# Reading a nanobody interface one swap at a time

The target was a bacterial protein annotated as containing a putative restriction endonuclease domain: MRPDWVCEVLSPSTARNHRVKKMRVYQRCGVPHYWIVDPEDQTLTVHRWTSEGYLLVLAAERGERVRAEPFGEVELEMDALFGDEAT

The starting binder was a 121-residue nanobody (VHH): EVQLVESGGGLVQAGGFLRLSCELRGSRLPLAIMAWFRQAPGKEREFVAGMADETRYAEFVKGRFTISRDNAKSTVYLQMSSLKPEDTAIYFCARATNYEYITDVSAMAYWGRGTQVTVSS

Computed backbone of the complex, before any changes:
């Protein structure tokens, strides 16, 4: 069963090539919404599935408040997502 | 904390070339969703070019300008060619949170101070 939404949280040791390969897998599976959360950079990117590939539709960082598909009715505070860690 | 710093503006003769630069500072995002706008005296700020996975240009550009980026330098460029006097304006770099509204002045998250481009006849 294909999930409607996937959120990948990056680790410090993950190579960027691995992220590209994972995106391709989700693209082939047709996952409609794909989030990438980078705890080191404290960023969120949101990608929307299309038959031609994922499109970047939202990019946000700490200090912003966003409404990210598929949860557009909820305002997400980026500071709350990353907590109170010294950064 | 987030700053957009434009440079490369100046005075140029009609038909000339300029490359505008916009450096993103104080942000950990790559140059995700970036745009150039311009504002001539007495006119409203208008969309010029935008970039995410794809590029988009205002109709008046007609192939004369090219938006590009160098992620390693955190810099977005606007290569301007075949410049006309009507291109005279302050050019602003902006960062959008949502690509769907990349042409909407009110939807930009951050603005630079602008760089003046003056095209003489």
């Amino acid at each position: 069963m294909r999930p409607d939404w996937v959120c990948e949280v990056l680790s410090p040791s993950t190579a960027r090539n691995h992220r590209v390969k994972k995106m391709r897998v989700y693209q082939r599976c047709g996952v409609p919404h794909y989030w990438i959360v980078d705890p080191e950079d404290q960023t969120l990117t949101v990608h929307r599935w299309t038959s031609e590939g994922y499109l970047l539709v939202l990019a946000a960082e700490r200090g912003e408040r966003v409404r990210a598909e598929p949860f557009g009715e909820v305002e997400l505070e980026m500071d709350a997502l990353f907590g109170d860690e010294a950064t | 904390e987030v700053q957009l710093v434009e440079s490369g503006g100046g005075l140029v003769q009609a038909g000339g070339f300029l490359r505008l630069s916009c450096e993103l500072r104080g942000s950990r995002l790559p140059l995700a969703i970036m745009a150039w706008f311009r504002q001539a005296p007495g006119k409203e700020r208008e969309f010029v070019a935008g970039m995410a996975d794809e590029t988009r240009y205002a109709e008046f550009v007609k192939g004369r300008f090219t938006i590009s980026r160098d992620n390693a330098k955190s810099t977005v460029y606007l290569q301007m060619s075949s410049l006309k006097p009507e291109d005279t304006a302050i050019y602003f770099c902006a960062r959008a949170t949502n690509y769907e509204y990349i042409t909407d002045v009110s939807a930009m998250a951050y603005w630079g101070r602008g760089t003046q481009v003056t095209v003489s006849s």

The target site centred on the strand residues Tyr54 to Glu61, a largely hydrophobic stretch ending in an acid. Around it lay Asp38, Thr43, Thr45 and His47 in strands, Asp41, Glu64 and Val66 in loops, and Arg16, Arg19 and Met23 in helices. Numbering is sequential along each chain, with no antibody scheme applied.

Nothing here was measured: the structures were predicted, and every effect on binding was judged from how a model scored the interface. Each candidate was built on and compared with the best design so far, called the reference.

## 1. Leu31Asn/Glu54Gln

The first candidate changed the binder's Leu31 in CDR1, which had no stable contact, and Glu54 in CDR2, which grazed the target's Leu55. It was far superior by the score and became the reference.

Asn31 packed on target Leu56, while Gln54 still only grazed Leu55. The binder's Pro30 also reached target Thr45, and its Ile33 and Arg95 gained contacts with Ala59. Shedding a negative charge near an acidic site may have helped, but neither swap was tested alone.

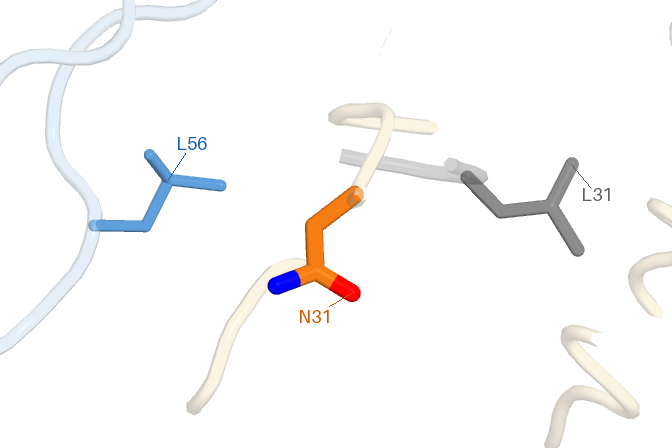
Leu31Asn near target Leu56, with the old binder overlaid on the new pose, the old side chain gray, the new one orange and target residues blue. Dashes in these pictures mark polar contacts in a single prediction; the text counts only contacts that most of the models share.

## 2. Ser27Asn

The binder's Ser27, in CDR1, hydrogen-bonded to the target's Glu61. Swapping it for asparagine gave a candidate inferior by the score.

Asn27 lost that bond and only brushed target Asp41. The binder's Tyr110 bonded to Glu61 instead, apparently without making up the loss. The longer amide probably fitted less well than a short hydroxyl.

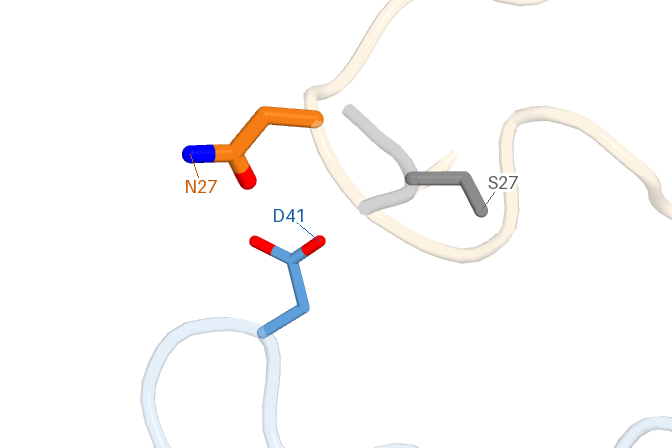
Ser27Asn beside target Asp41, with the old binder overlaid on the new pose.

## 3. Asp53Tyr

In CDR2, Asp53 lay against the target's Leu55 and hydrogen-bonded to the backbone of Leu56. Tyrosine here proved superior by the score and was carried forward.

Tyr53 hydrogen-bonded to target His47 and packed on both His47 and Leu56. The binder's Ile33 and Ala52 also closed onto Leu56, although Pro30 and Thr97 each lost a packing contact. Tyrosine likely suited this mixed patch by offering a ring for the leucine and a polar tip for the histidine.

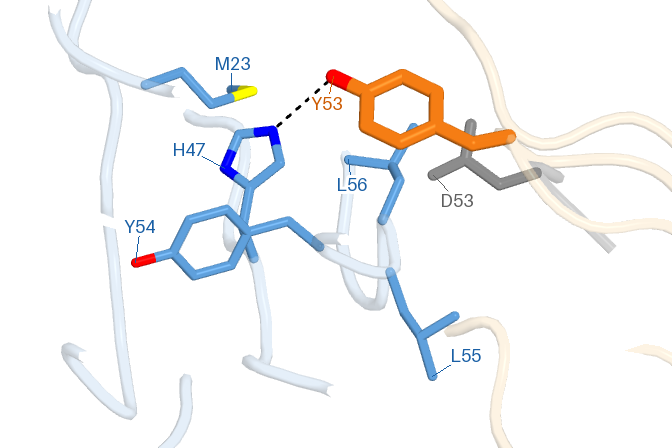
Asp53Tyr among target Met23, His47, Tyr54, Leu55 and Leu56.

## 4. Ser27Gly/Leu29Ile

This pair changed two CDR1 residues: Ser27, bonded to target Glu61, and Leu29, which rested on Thr43, Ala59, Ala60 and Glu61. By the score, the result was inferior.

Gly27 made no lasting contact, and Ile29 kept only Glu61, though CDR3 gained some packing on target Leu58. Isoleucine branches closer to the backbone than leucine and may have fitted less well, but the missing serine hydroxyl could also explain the drop.

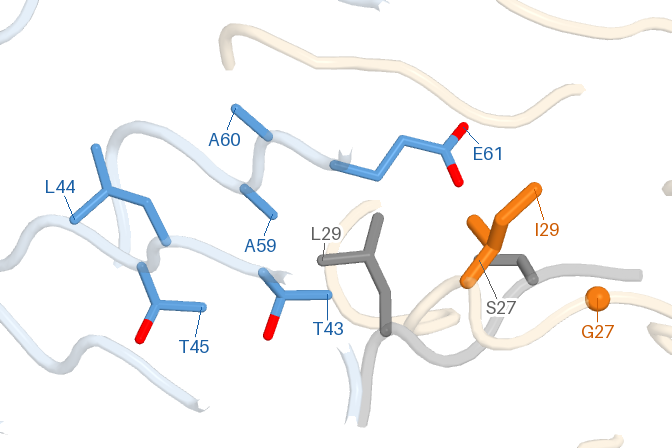
Ser27Gly/Leu29Ile with target Thr43, Ala59, Ala60 and Glu61.

## 5. Ile33Val/Tyr53Thr

Both swaps shrank binder side chains. Ile33 had covered the target's Leu56, Leu58 and Ala59, while Tyr53 had engaged His47 and Leu56. The candidate came out far inferior by the score.

Val33 merely skimmed Ala59, and Thr53 scarcely reached Leu56. Both were probably too short to cover this hydrophobic surface, though their shares of the loss could not be separated.

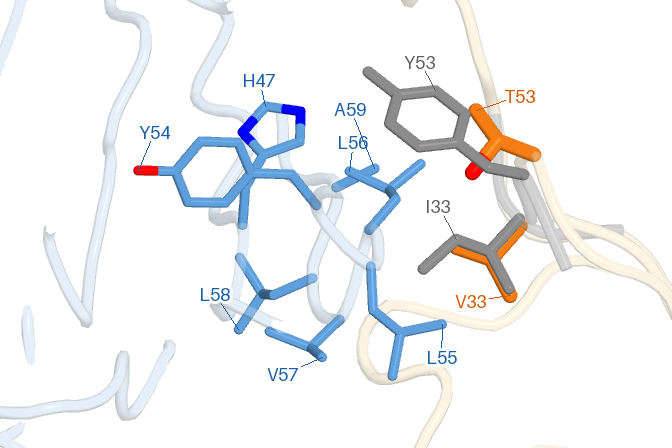
Ile33Val/Tyr53Thr facing target His47 and Tyr54 to Ala59.

## 6. Ser27Ala

Alanine removed just the hydroxyl through which the binder's Ser27 bonded to target Glu61. The score rated this inferior to the reference.

Ala27 had no persistent contact, and the binder's Arg95 lost its bond to the target's Ala59 backbone. Together with the asparagine and glycine results, this suggested that position 27 needed a side chain both small and able to hydrogen-bond.

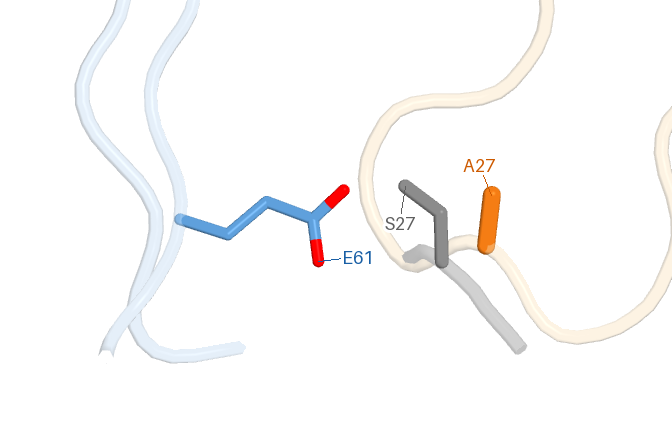
Ser27Ala next to target Glu61.

## 7. Ala96Asp/Tyr99Gln

In CDR3, Ala96 lightly touched the target's Ala59, and Tyr99 packed on Val57 while pairing with it backbone to backbone. With aspartate and glutamine in their places, the design was far inferior by the score.

The model could not place this binder reliably, so no new contacts could be read. An acid near target Glu64 may have been repelled, or the lost ring may have been needed to support the backbone pairing.

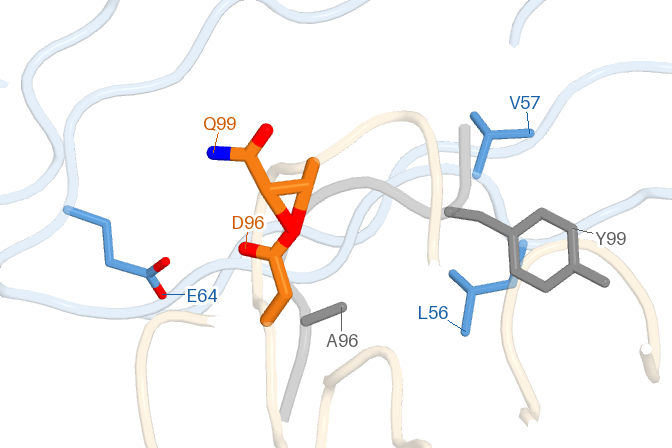
Ala96Asp/Tyr99Gln overlaid on the earlier pose, near target Leu56, Val57 and Glu64.

## 8. Arg95Ala

The binder's Arg95, in CDR3, formed salt bridges with target Glu61 and Glu64 and hydrogen-bonded to the Ala59 backbone. Cutting it back to alanine left the candidate far inferior by the score.

No trustworthy binding geometry emerged. As a lone swap, this singled out Arg95 as important, most likely because its long, positive side chain anchored the loop to the two acids.

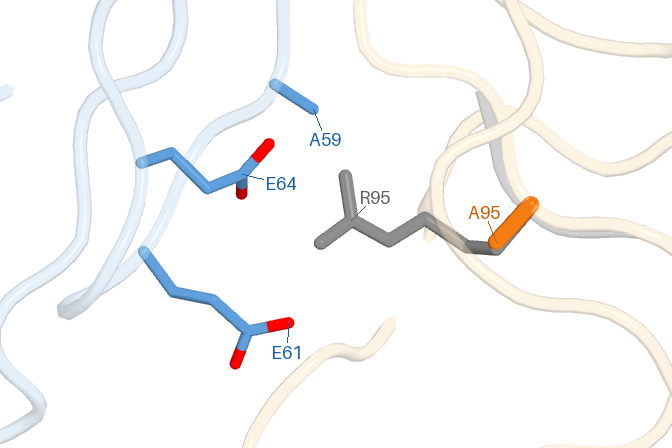
Arg95Ala overlaid on the earlier pose, by target Ala59, Glu61 and Glu64.

## 9. Ala109His

Later in CDR3, Ala109 just reached the target's Glu64. Histidine here was about level with the reference by the score and was not kept.

His109 packed on Glu64, and the binder's Thr97 regained target Leu58. Histidine is mostly uncharged at neutral pH, which may be why the extra contact brought no salt bridge and no clear gain.

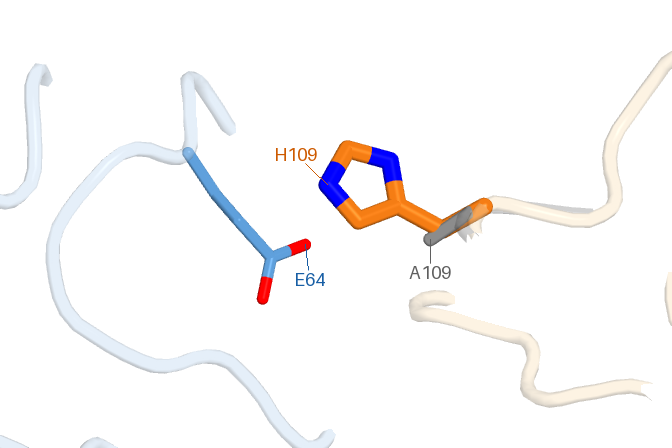
Ala109His beside target Glu64.

## 10. Leu29Trp/Arg95His

Tryptophan replaced the binder's Leu29, seated on target Thr43 and Ala59 to Glu61, and histidine replaced Arg95, the partner of Glu61 and Glu64. This combination was far inferior by the score.

The prediction gave no dependable pose. Histidine lacks arginine's reach and reliable charge, which could have been enough given the Arg95Ala result. Tryptophan may also have crowded the leucine's seat.

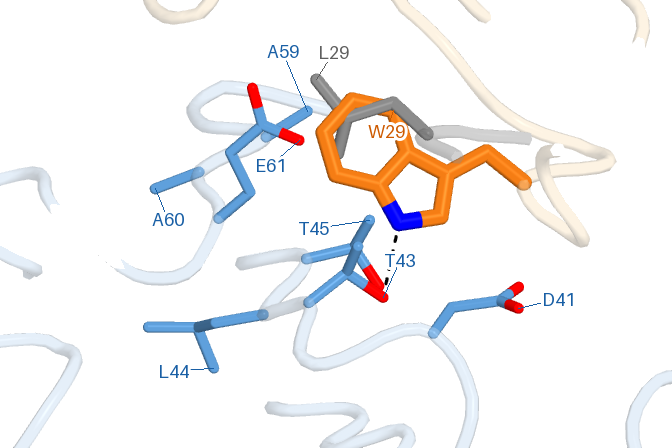
Leu29Trp with target Asp41, Thr43 to Thr45 and Ala59 to Glu61.

## 11. Asn98Trp

Asn98 in CDR3 made only glancing contact with the target's Val57 and Leu58. A swap to tryptophan was inferior by the score.

Trp98 packed on target Leu58 and Val66, which would ordinarily look favorable. The contacts did not explain the decline.

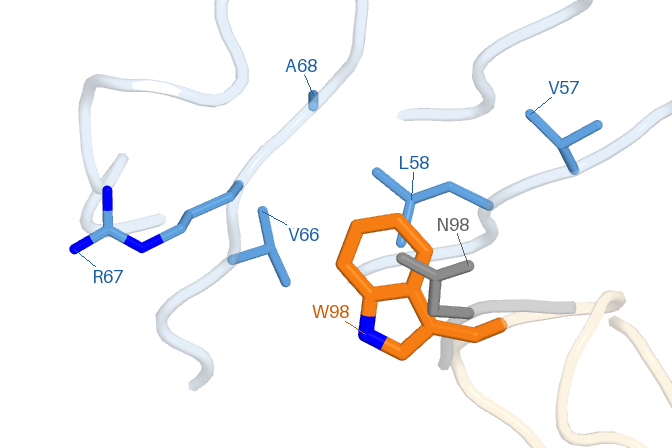
Asn98Trp near target Val57, Leu58 and Val66 to Ala68.

## 12. Thr97Tyr/Asn98Tyr

Two tyrosines went into CDR3. Thr97 had paired with the target's Ala59 backbone, packed on Ala60 and Glu64, and hydrogen-bonded to Glu64, while Asn98 had grazed Val57 and Leu58. The score judged the pair far inferior.

Tyr97 kept the backbone pairing and Glu64 packing but lost the hydrogen bond to Glu64. Tyr98 reached Leu58 and the target's Arg67 backbone. The binder shifted and its Leu29 left Glu61, suggesting that two rings could not fit without disturbing the interface.

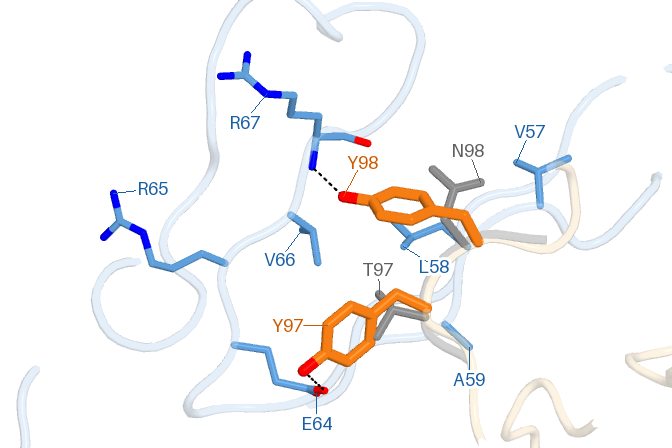
Thr97Tyr/Asn98Tyr with target Val57 to Ala59 and Glu64 to Arg67.

## 13. Ile33Glu/Ala109Val

The binder's Ile33, lying across target Leu56, Leu58 and Ala59, became glutamate, and Ala109, at the edge of Glu64, became valine. By the score, this was far inferior.

The binder could not be positioned with confidence. Burying a charge against leucines is costly, so Glu33 was the likelier cause, although Val109 was never tested separately.

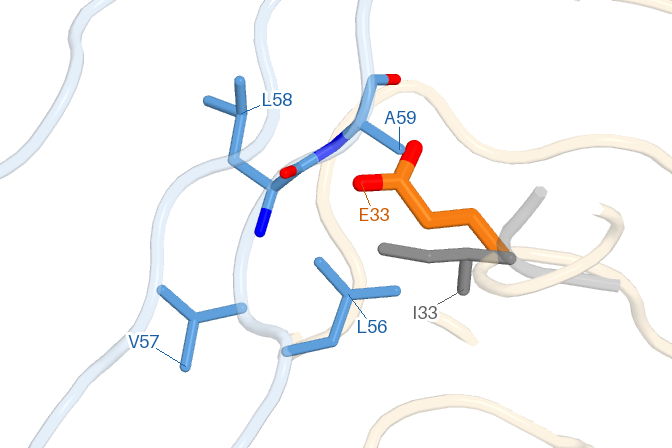
Ile33Glu overlaid on the earlier pose, opposite target Leu56 to Ala59.

## 14. Ala109Lys/Tyr110Gly

This candidate put lysine at the binder's Ala109, which hardly touched target Glu64, and glycine at Tyr110, which had no regular contact. It was superior by the score, and both swaps entered the reference.

Lys109 formed salt bridges with Glu61 and Glu64 and bonded to the target's Ala59 backbone. It partly took over from the binder's Arg95, which kept Glu61 but gave up the other two. Gly110 made no stable contact. The added positive charge was the plausible source of the gain, though glycine may have helped the loop adjust.

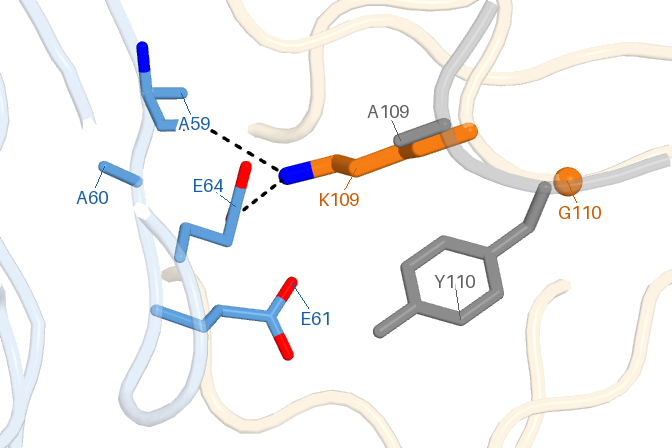
Ala109Lys/Tyr110Gly near target Ala59, Ala60, Glu61 and Glu64.

## 15. Tyr53Ile/Asn98Ile

Isoleucines replaced the binder's Tyr53, which engaged target His47 and Leu56, and Asn98, which by now packed on Leu58. The outcome was far inferior by the score.

Ile53 kept Leu56 but lost His47, Ile98 only brushed Val57, and the binder moved. Hydrophobicity alone apparently could not replace the original contacts, though either swap might have caused the shift.

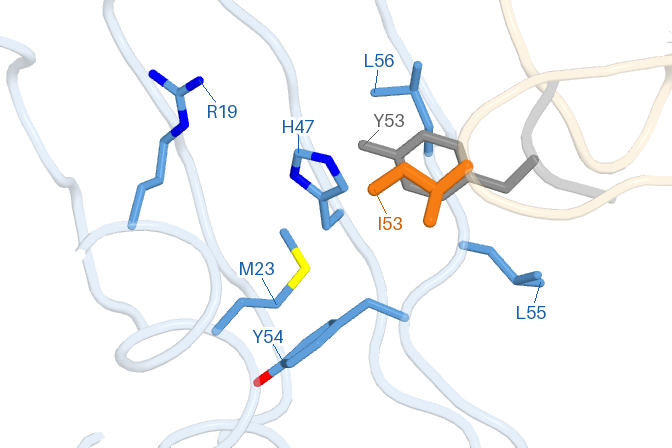
Tyr53Ile among target Arg19, Met23, His47 and Tyr54 to Leu56.

## 16. Arg28Lys/Tyr53Arg

Arg28 in CDR1 packed on and salt-bridged the target's Asp41, while Tyr53 held His47 and Leu56. Swapping them for lysine and arginine, respectively, was inferior by the score.

Lys28 stayed against Asp41 without the salt bridge, and its backbone bonded to target Glu61. Arg53 kept Leu56 but traded His47 for the target's Tyr54 backbone. The binder's Lys109 also lost several contacts, while Arg95 regained Glu64. The new bonds seemingly did not repay these losses.

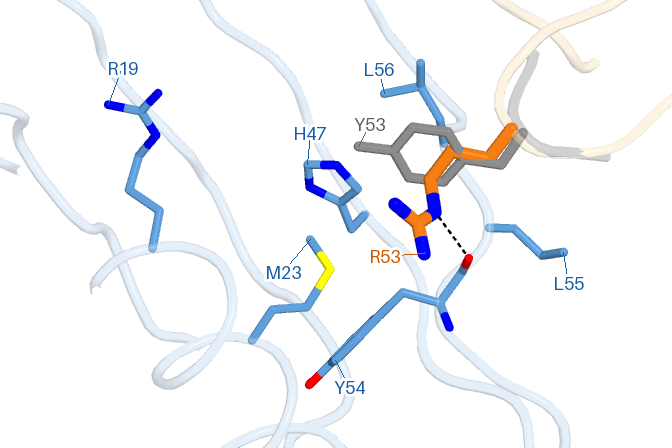
Tyr53Arg with target Arg19, Met23, His47 and Tyr54 to Leu56.

## 17. Pro30Glu

Pro30 in CDR1 sat loosely by the target's Arg19, Thr43 and Thr45. The glutamate version was superior by the score and became the reference.

Glu30 formed a salt bridge with target Arg16, packed on Arg19 and hydrogen-bonded to it through the binder's backbone. An acid likely suited this basic corner of the site, and removing proline may also have freed the loop.

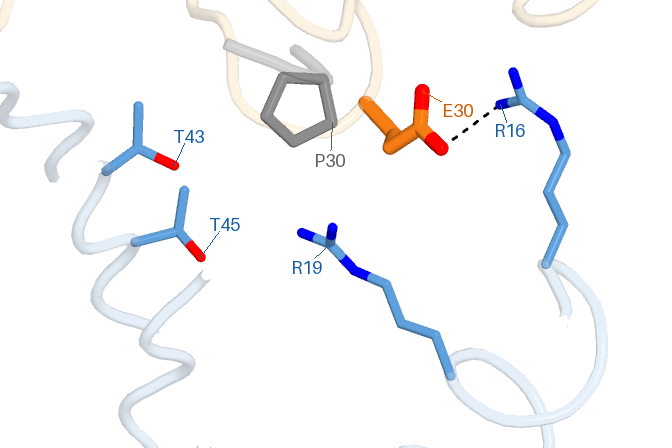
Pro30Glu near target Arg16, Arg19, Thr43 and Thr45.

## 18. Ile33Thr/Thr97Ala

Threonine replaced the binder's Ile33, which covered target Leu56, Leu58 and Ala59. Alanine replaced Thr97, which packed on Leu58 and Glu64 and hydrogen-bonded to Glu64 and the Ala59 backbone. The candidate was far inferior by the score.

Thr33 barely reached Leu56, and Ala97 retained only the backbone pairing. Nearby, the binder's Asn98 and Tyr99 lost their packing on Leu58 and Val57 while picking up other contacts. Thinner coverage of the hydrophobic strand probably accounted for much of the loss.

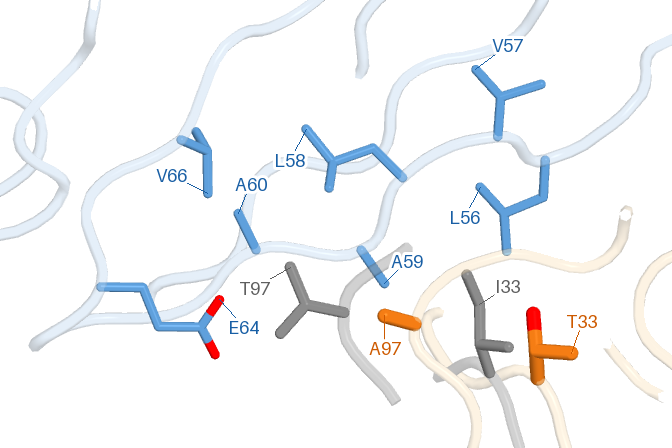
Ile33Thr/Thr97Ala along target Leu56 to Ala60, Glu64 and Val66.

## The best design and what the target wants

Candidate 17 was the best overall: EVQLVESGGGLVQAGGFLRLSCELRGSRLENAIMAWFRQAPGKEREFVAGMAYQTRYAEFVKGRFTISRDNAKSTVYLQMSSLKPEDTAIYFCARATNYEYITDVSAMKGWGRGTQVTVSS

It carried Pro30Glu/Leu31Asn/Asp53Tyr/Glu54Gln/Ala109Lys/Tyr110Gly and was far superior to the start by the score, with a confidently predicted interface. In this model, the binder's Asn31 hydrogen-bonded to target Arg19, Asp38, Asp41 and Thr43. Its Ser27 now bonded to Asp41, and its Arg28 salt-bridged Asp38.

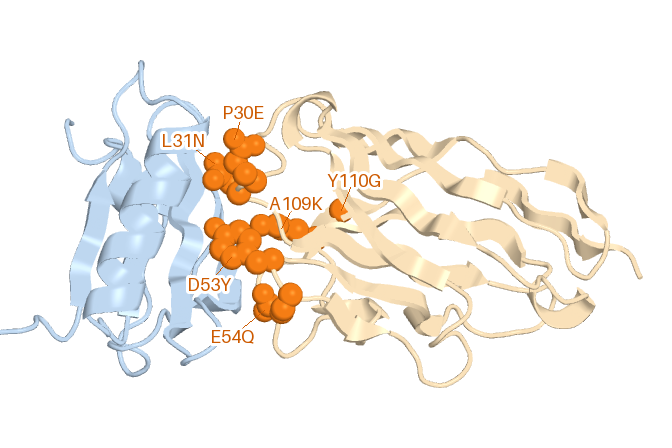
The whole final complex, with the target pale blue, the binder pale orange and side chains that differ from the start as orange spheres.

The predictions favored a hydrophobic centre with charges matched on either side. At the centre, binder Ile33 covered target Leu56, Leu58 and Ala59, while Tyr53 supplied a ring and a hydrogen bond at His47. Binder Thr97 and Tyr99 paired with the strand's backbone at Ala59 and Val57. The target's Glu61 and Glu64 called for long, positive side chains, supplied by Arg95 and Lys109, whereas its Arg16 and Arg19 suited an acid at binder position 30. Elsewhere in CDR1, the favored design had a small hydroxyl at 27, arginine at 28, leucine at 29 and a polar amide at 31.

The predictions argued against replacing the binder's Arg95 or Ser27, or putting a large aromatic at 98. With less certainty, since those swaps came in pairs, they also disfavored shrinking or charging Ile33, giving up Tyr53, resizing Thr97, and combining an acid at 96 with loss of the ring at 99.